A minibinder against a DUF2147 domain-containing protein

The starting design was a 65-residue minibinder with three helices and a short tail, set against a DUF2147 domain-containing protein from Cytophagales. Its second and third helices lay against the target's loops, while its tail reached across the neighbouring strands.

Starting design: SEEEMKEAMKAFEGMSDQEKMQYMRQNEEKFRKAYEKVEADGDDDEDAAEMLLVLAALPQSFDVI

Target: MLLLICSLFTYSLSPPAPQDIVGTWVNSEQNAHIEIYRDGDTYAGKIVWLKEPTNDQGEPWRDRNNPDESLQGRTIMGMPVLTGLRYDDGEYVDGTLYSAKQGGYADCDAELKSPDELELSISYSWLFSTTRTWTRL

Computed backbone of the complex, before any changes:
Amino acid sequence: MLLLICSLFTYSLSPPAPQDIVGTWVNSEQNAHIEIYRDGDTYAGKIVWLKEPTNDQGEPWRDRNNPDESLQGRTIMGMPVLTGLRYDDGEYVDGTLYSAKQGGYADCDAELKSPDELELSISYSWLFSTTRTWTRL
Amino acid sequence: SEEEMKEAMKAFEGMSDQEKMQYMRQNEEKFRKAYEKVEADGDDDEDAAEMLLVLAALPQSFDVI
């Protein structure tokens, strides 16, 4: 009896499968949706929805703060914001996150805290790290 | 000193978030050494004081937009 209960309980706590990160996620600020998908041996993410998709002229917002001048003309809608996440033993590691707001890139790891809750660990220096939580749409 | 801190913060106000983040990365080794020195000795250190000013001025969040 007790061993069967423990087995059922531990079964429900199994680590996620590699593809469990796939789907559409709402960012912490709730102003964008990010579609995460498999990109070869890693996972990537792109913007698929914006709370404010166009400026006052009715034109799409562009990635004007990007440090690479050749990317400054691209639209924010559809642009990659997450690249290179590699599944490793129940976690997703060694990714890169881009912020159009800051115009900068950071290292990113991710962990599914539940089927619908993705925690991002974000770092761009020895002393600066923060977490963000995305929720499945 | 208070005046030195005030002048450092004023200089940092003119930097963009991207420039502040790059400054932190470029000075990472200096700040790590300063932190370790203060932790070991407890002495004041000019680089450790600069590190605290930079940390206070960095953006507090990292959002995709």

All structures and binding effects here are a model's plausible estimates, and none was measured.

The first design had methionine in place of Tyr35, which rested on target Trp126, and leucine in place of Ile65, which touched target Asn31, Ala32 and Leu50. Against the start, predicted binding came out equivalent, so the start remained the current lead. Both new residues kept those partners, and Leu65 also reached target Ile76. Similar nonpolar side chains apparently did much the same job.

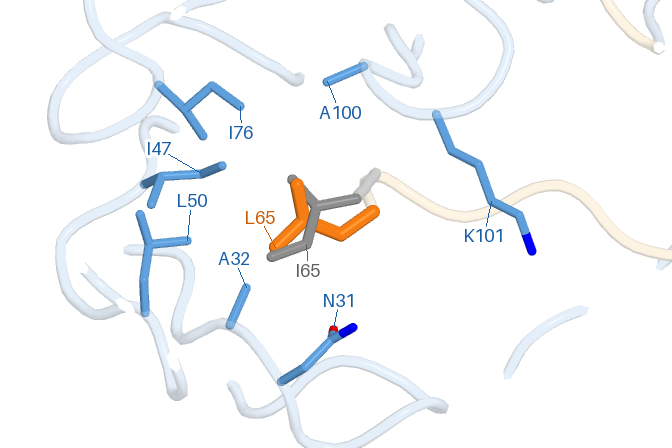
Leucine in place of Ile65 near target Asn31, Ala32, Leu50 and Ile76, with the old side chain gray, the new one orange and target residues blue. Each close-up shows one of several predicted models, with close polar atoms joined by dashes; the text counts only contacts that most of the models share.

Next came alanine in place of Glu4, which had no stable target contact from the first helix, and leucine in place of Pro59, which met target Gln102 from the third. This variant's predicted affinity rose far above that of the start, and both substitutions were carried forward. The binder shifted, with Leu59 settling against target Tyr124 and Phe128 and its backbone hydrogen bonding to target Arg132. Leucine suits a helix better than proline and offers aromatic rings more nonpolar surface, making it the likelier contributor, though neither substitution was tested alone.

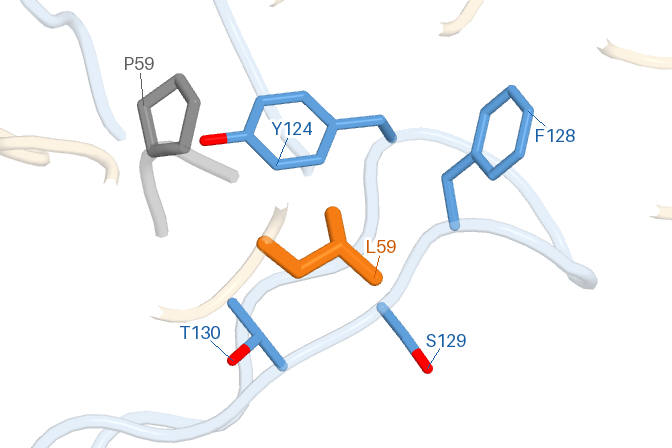
Leucine in place of Pro59 near target Tyr124 and Phe128, with the old binder overlaid on the new pose.

Alanine in place of Arg32, which grazed target Trp126 and Leu127 from the second helix, was paired with tyrosine in place of Leu59, the partner of target Tyr124 and Phe128. The variant was predicted to bind far worse than the current lead. Ala32 touched target Trp126 and Tyr59 retained both aromatic partners, but the binder moved and position 59 lost its backbone bond to target Arg132. Tyrosine may have been too bulky, although removing the arginine could also have mattered.

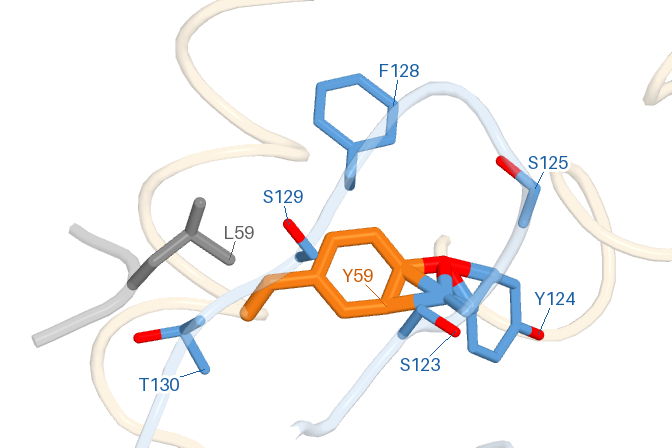
Tyrosine in place of Leu59 near target Tyr124, Ser125 and Phe128.

Another design put tyrosine in place of Leu55, a third-helix residue lying against target Leu127 and Phe128. Compared with the current lead, the computed result was worse. Tyr55 kept both contacts and added a hydrogen bond to the backbone of target Leu127, while binder Gln60 lost its backbone bond to target Arg132. Accommodating the ring may have cost more than the new bond returned.

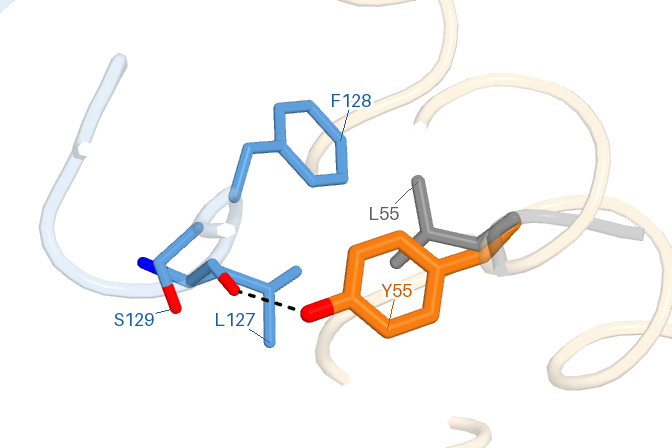
Tyrosine in place of Leu55 beside target Leu127, Phe128 and Ser129.

On the second helix, isoleucine was tried in place of Glu28, which leaned on target Phe128. Modelled affinity sank far below that of the current lead. Ile28 only brushed target Leu127, the binder changed position, and its Phe31 also came away from target Phe128. Glutamate's flexible stem may fit along that ring in a way that branched isoleucine cannot, despite being more hydrophobic.

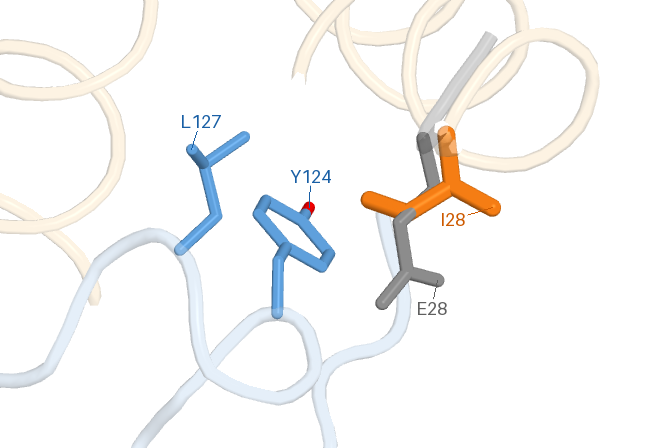
Isoleucine in place of Glu28 near target Tyr124 and Leu127, with the old binder overlaid on the new pose.

In the tail, leucine went in place of Phe62, which touched target Gln102 and bonded through its backbone to target Arg132. This variant was expected to bind the target better, and it became the current lead. Leu62 preserved both interactions and added target Tyr124, while binder Ile65 gained a backbone-to-backbone hydrogen bond with target Ala100. Removing the bulky ring probably let the tail settle more comfortably.

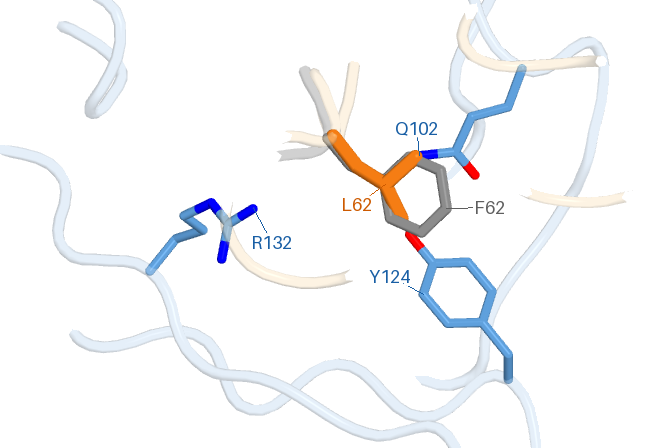
Leucine in place of Phe62 among target Gln102, Tyr124 and Arg132.

The following design had methionine in place of Arg25, a second-helix residue that just reached target Phe128. Set beside the current lead, it was equivalent in predicted binding and was not kept. Met25 made fuller contact with the ring, as methionine often does with aromatics, but that contact apparently added little.

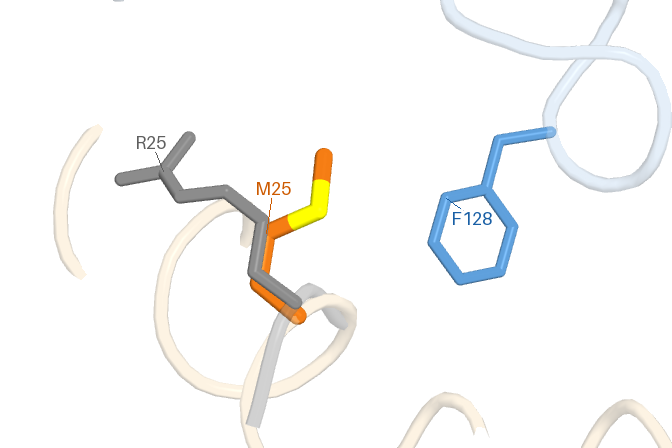
Methionine in place of Arg25 beside target Phe128.

Leucine in place of Asp17, which met target Lys101 and Gln102 from the second helix, came with tryptophan in place of Leu55, which sat on target Leu127 and Phe128. Predicted affinity fell far below that of the current lead. The binder could not be placed reliably, leaving no new contacts to interpret. Bulk at position 55 would fit the earlier tyrosine result, but losing a negative charge beside the target lysine was also a plausible cause.

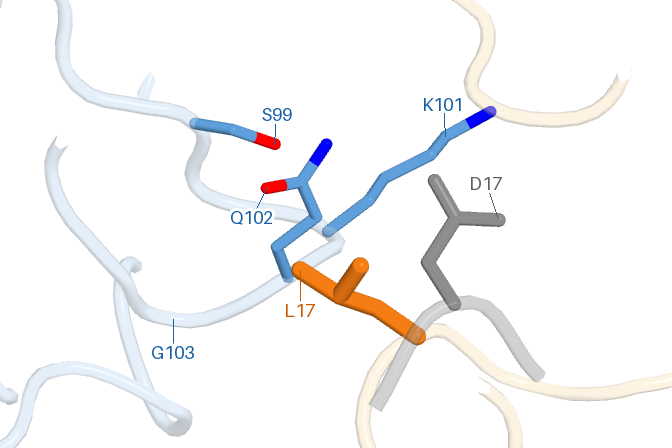
Leucine in place of Asp17 near target Lys101 and Gln102, with the variant overlaid on the earlier pose.

Lysine in place of Glu7, a first-helix residue without a lasting target contact, was combined with leucine in place of Tyr35, which touched target Trp126 and Leu127. The variant was modelled as binding about as well as the current lead, which stood. Leu35 held on to target Trp126, though both it and binder Leu55 lost target Leu127. As with methionine earlier, position 35 seemed to manage without a ring.

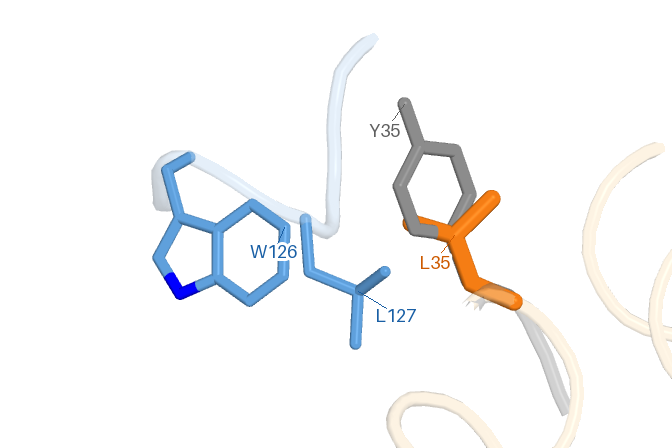
Leucine in place of Tyr35 near target Trp126 and Leu127.

Glutamate was then put in place of Asp43, in a binder loop with no consistent target contact. The computed comparison with the current lead came out even, and the aspartate stayed. Glu43 found no partner either, so lengthening the side chain while keeping its charge presumably left the interface undisturbed.

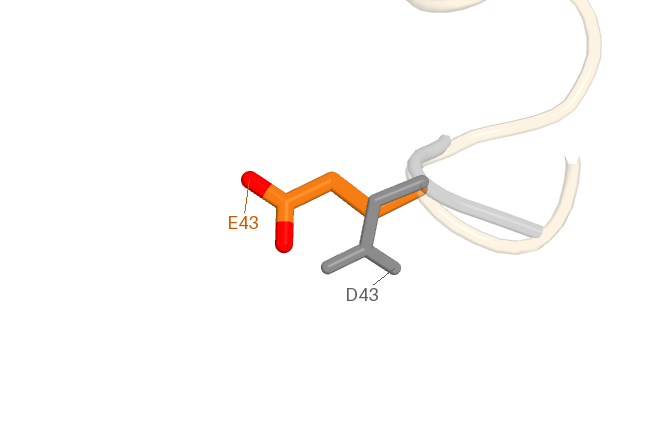
Glutamate in place of Asp43, with no target residue near enough to draw.

A further design had lysine in place of Tyr35, which lay on target Trp126 and Leu127, and phenylalanine back in place of Leu62, which touched target Gln102 and Tyr124. Its expected affinity dropped far below that of the current lead. Lys35 kept the same partners, but the pose changed and Phe62 lay toward target Leu97, Ala106 and Ile122. Binder Met24 and Glu28 both lost target Phe128. Phenylalanine had already fared worse than leucine here, and a charge beside the target's hydrophobic loop may have added to the cost.

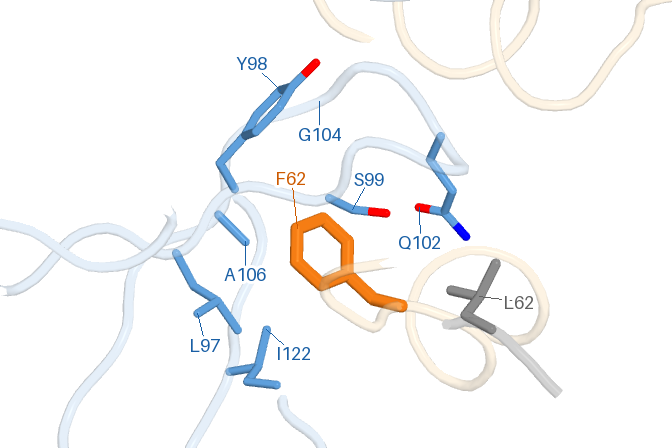
Phenylalanine in place of Leu62 near target Leu97, Ser99, Gln102, Ala106 and Ile122.

Arginine was tried in place of Glu28, the second-helix neighbour of target Phe128. This variant was predicted to bind far worse than the current lead. No dependable arrangement of the complex emerged, so contacts could not explain why. The greater length, the reversed charge or both may have upset the fit around that ring.

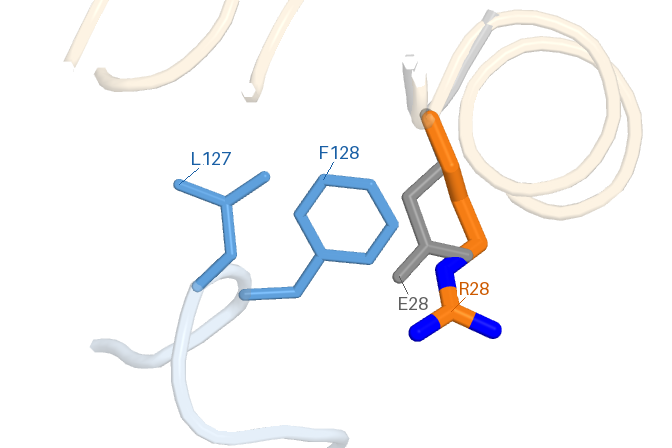
Arginine in place of Glu28 near target Leu127 and Phe128, with the variant overlaid on the earlier pose.

Histidine in place of Asp17, next to target Lys101 and Gln102, accompanied glutamine in place of Asp63. That tail aspartate formed a salt bridge with target Lys101 and backbone hydrogen bonds to target Ser99 and Gln102, while sitting near the like charge of target Glu29. Relative to the current lead, the prediction was far worse. The binder's placement became uncertain. Removing both acids near the target lysine may have outweighed any relief of repulsion, though their separate roles remained unknown.

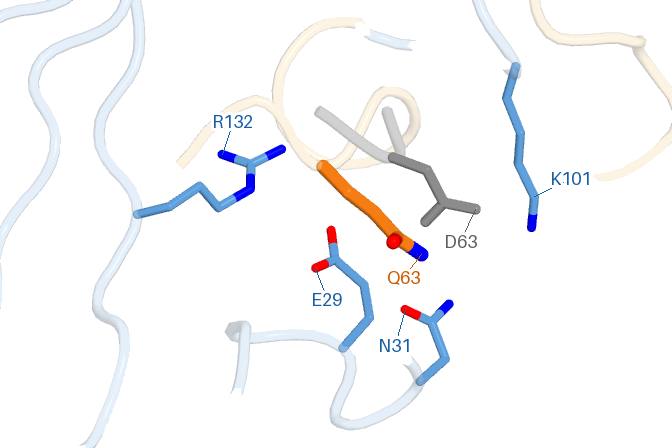
Glutamine in place of Asp63 near target Glu29, Asn31, Lys101 and Arg132, with the variant overlaid on the earlier pose.

Aspartate in place of Glu28 shortened the side chain resting on target Phe128 while preserving its charge. Computed affinity fell below that of the current lead. Asp28 still touched the ring, so the contacts did not account for the loss. Alongside the larger losses with isoleucine and arginine, this suggested that both glutamate's charge and its reach mattered.

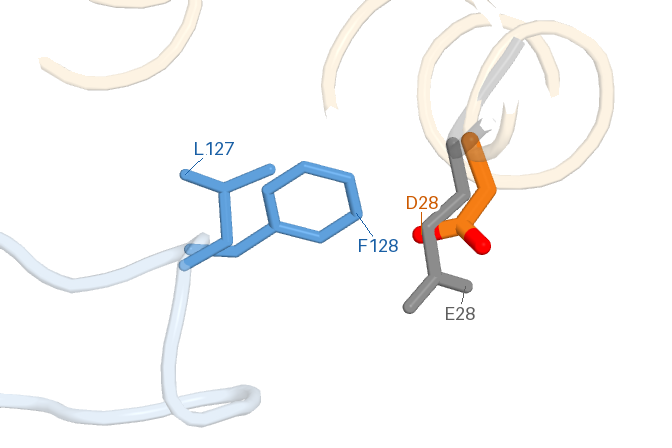
Aspartate in place of Glu28 beside target Leu127 and Phe128.

Glutamine went in place of Leu62, which lay against target Gln102 and Tyr124. The variant was expected to bind about as well as the current lead, and leucine was retained. Gln62 gave up that packing for a hydrogen bond to target Gln102 and kept the backbone bond to target Arg132. Binder Asp63 traded its backbone bond to target Gln102 for a hydrogen bond to target Asn31. At this partly polar site, the exchanges seemed to balance.

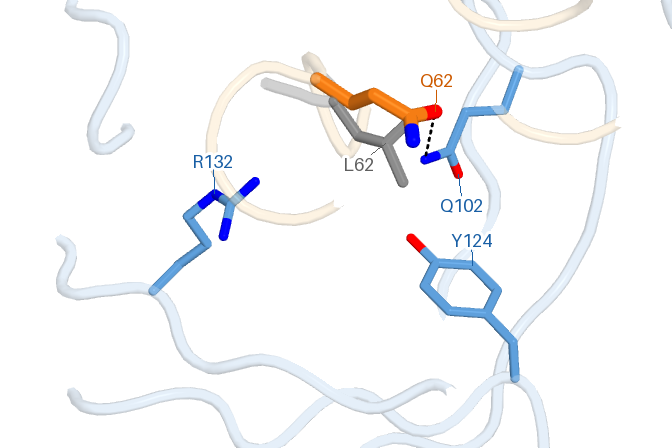
Glutamine in place of Leu62 among target Gln102, Tyr124 and Arg132.

The second helix then received leucine in place of Gln18, which touched target Asn65 and Gln102, and arginine in place of Met24, which touched target Phe128. Against the current lead, modelled binding was far worse. There was no trustworthy pose to inspect. Either substitution could have been responsible, since one put a nonpolar group among target amides and the other brought a charge to a hydrophobic contact.

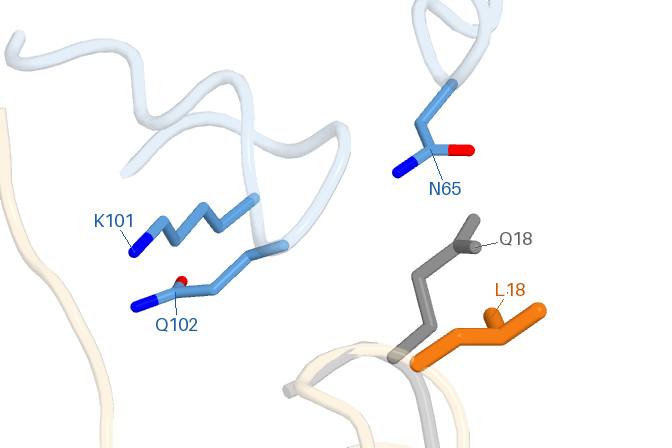
Leucine in place of Gln18 near target Asn65, Lys101 and Gln102, with the variant overlaid on the earlier pose.

Phenylalanine in place of Arg32, which rested on target Trp126, was paired with alanine in place of Leu62, the neighbour of target Gln102 and Tyr124. Predicted affinity sank below that of the current lead. Phe32 stayed on the tryptophan, while Ala62 kept only its backbone bond to target Arg132. Alanine offered neither leucine's packing nor glutamine's hydrogen bond, a likely cost, although an effect of Phe32 could not be excluded.

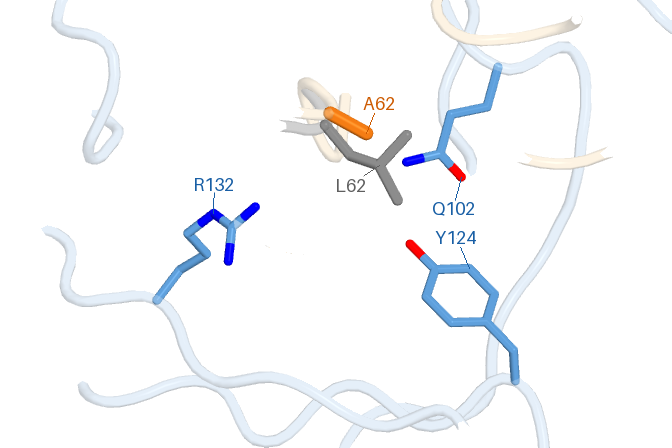
Alanine in place of Leu62 near target Gln102, Tyr124 and Arg132.

The best design overall carried alanine in place of Glu4, leucine in place of Pro59 and leucine in place of Phe62. Its interface was modelled with confidence, and it was predicted to bind far better than the start.

Final design: SEEAMKEAMKAFEGMSDQEKMQYMRQNEEKFRKAYEKVEADGDDDEDAAEMLLVLAALLQSLDVI

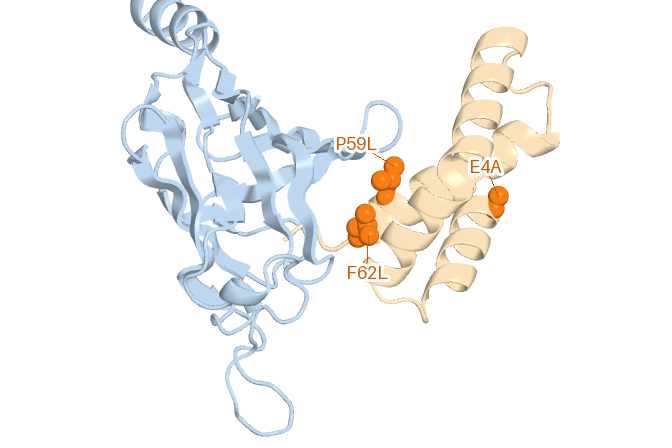
The whole final complex, with the target pale blue, the binder pale orange and side chains that differ from the start as orange spheres.

The predictions favored a binder whose helices enclosed the target's hydrophobic loop at Tyr124, Trp126, Leu127 and Phe128. Binder Met24, Glu28, Phe31, Leu55 and Leu59 gathered around target Phe128, while binder Met21 met target Tyr124 and binder Arg32 and Tyr35 covered target Trp126. Leucine was the preferred choice among those tried at 55 and 59, as was glutamate at 28. Position 35 accepted other sizeable nonpolar side chains.

In the binder's tail, the predictions favored a medium-sized residue at 62, either leucine or glutamine. The best model also had backbone hydrogen bonds to target Arg132 and Ala100, with the binder's nonpolar Val64 and Ile65 on the target's strands, its acidic Asp17 and Asp63 beside target Lys101, and its polar Gln18 near target Asn65. Single substitutions argued against replacing Glu28 or putting an aromatic ring at 55 or 62. On the less certain evidence of paired substitutions, the predictions also discouraged proline or tyrosine at 59, alanine at 62, leucine at 18, positive charge at 24 or 35, and removal of the acids at 17 and 63.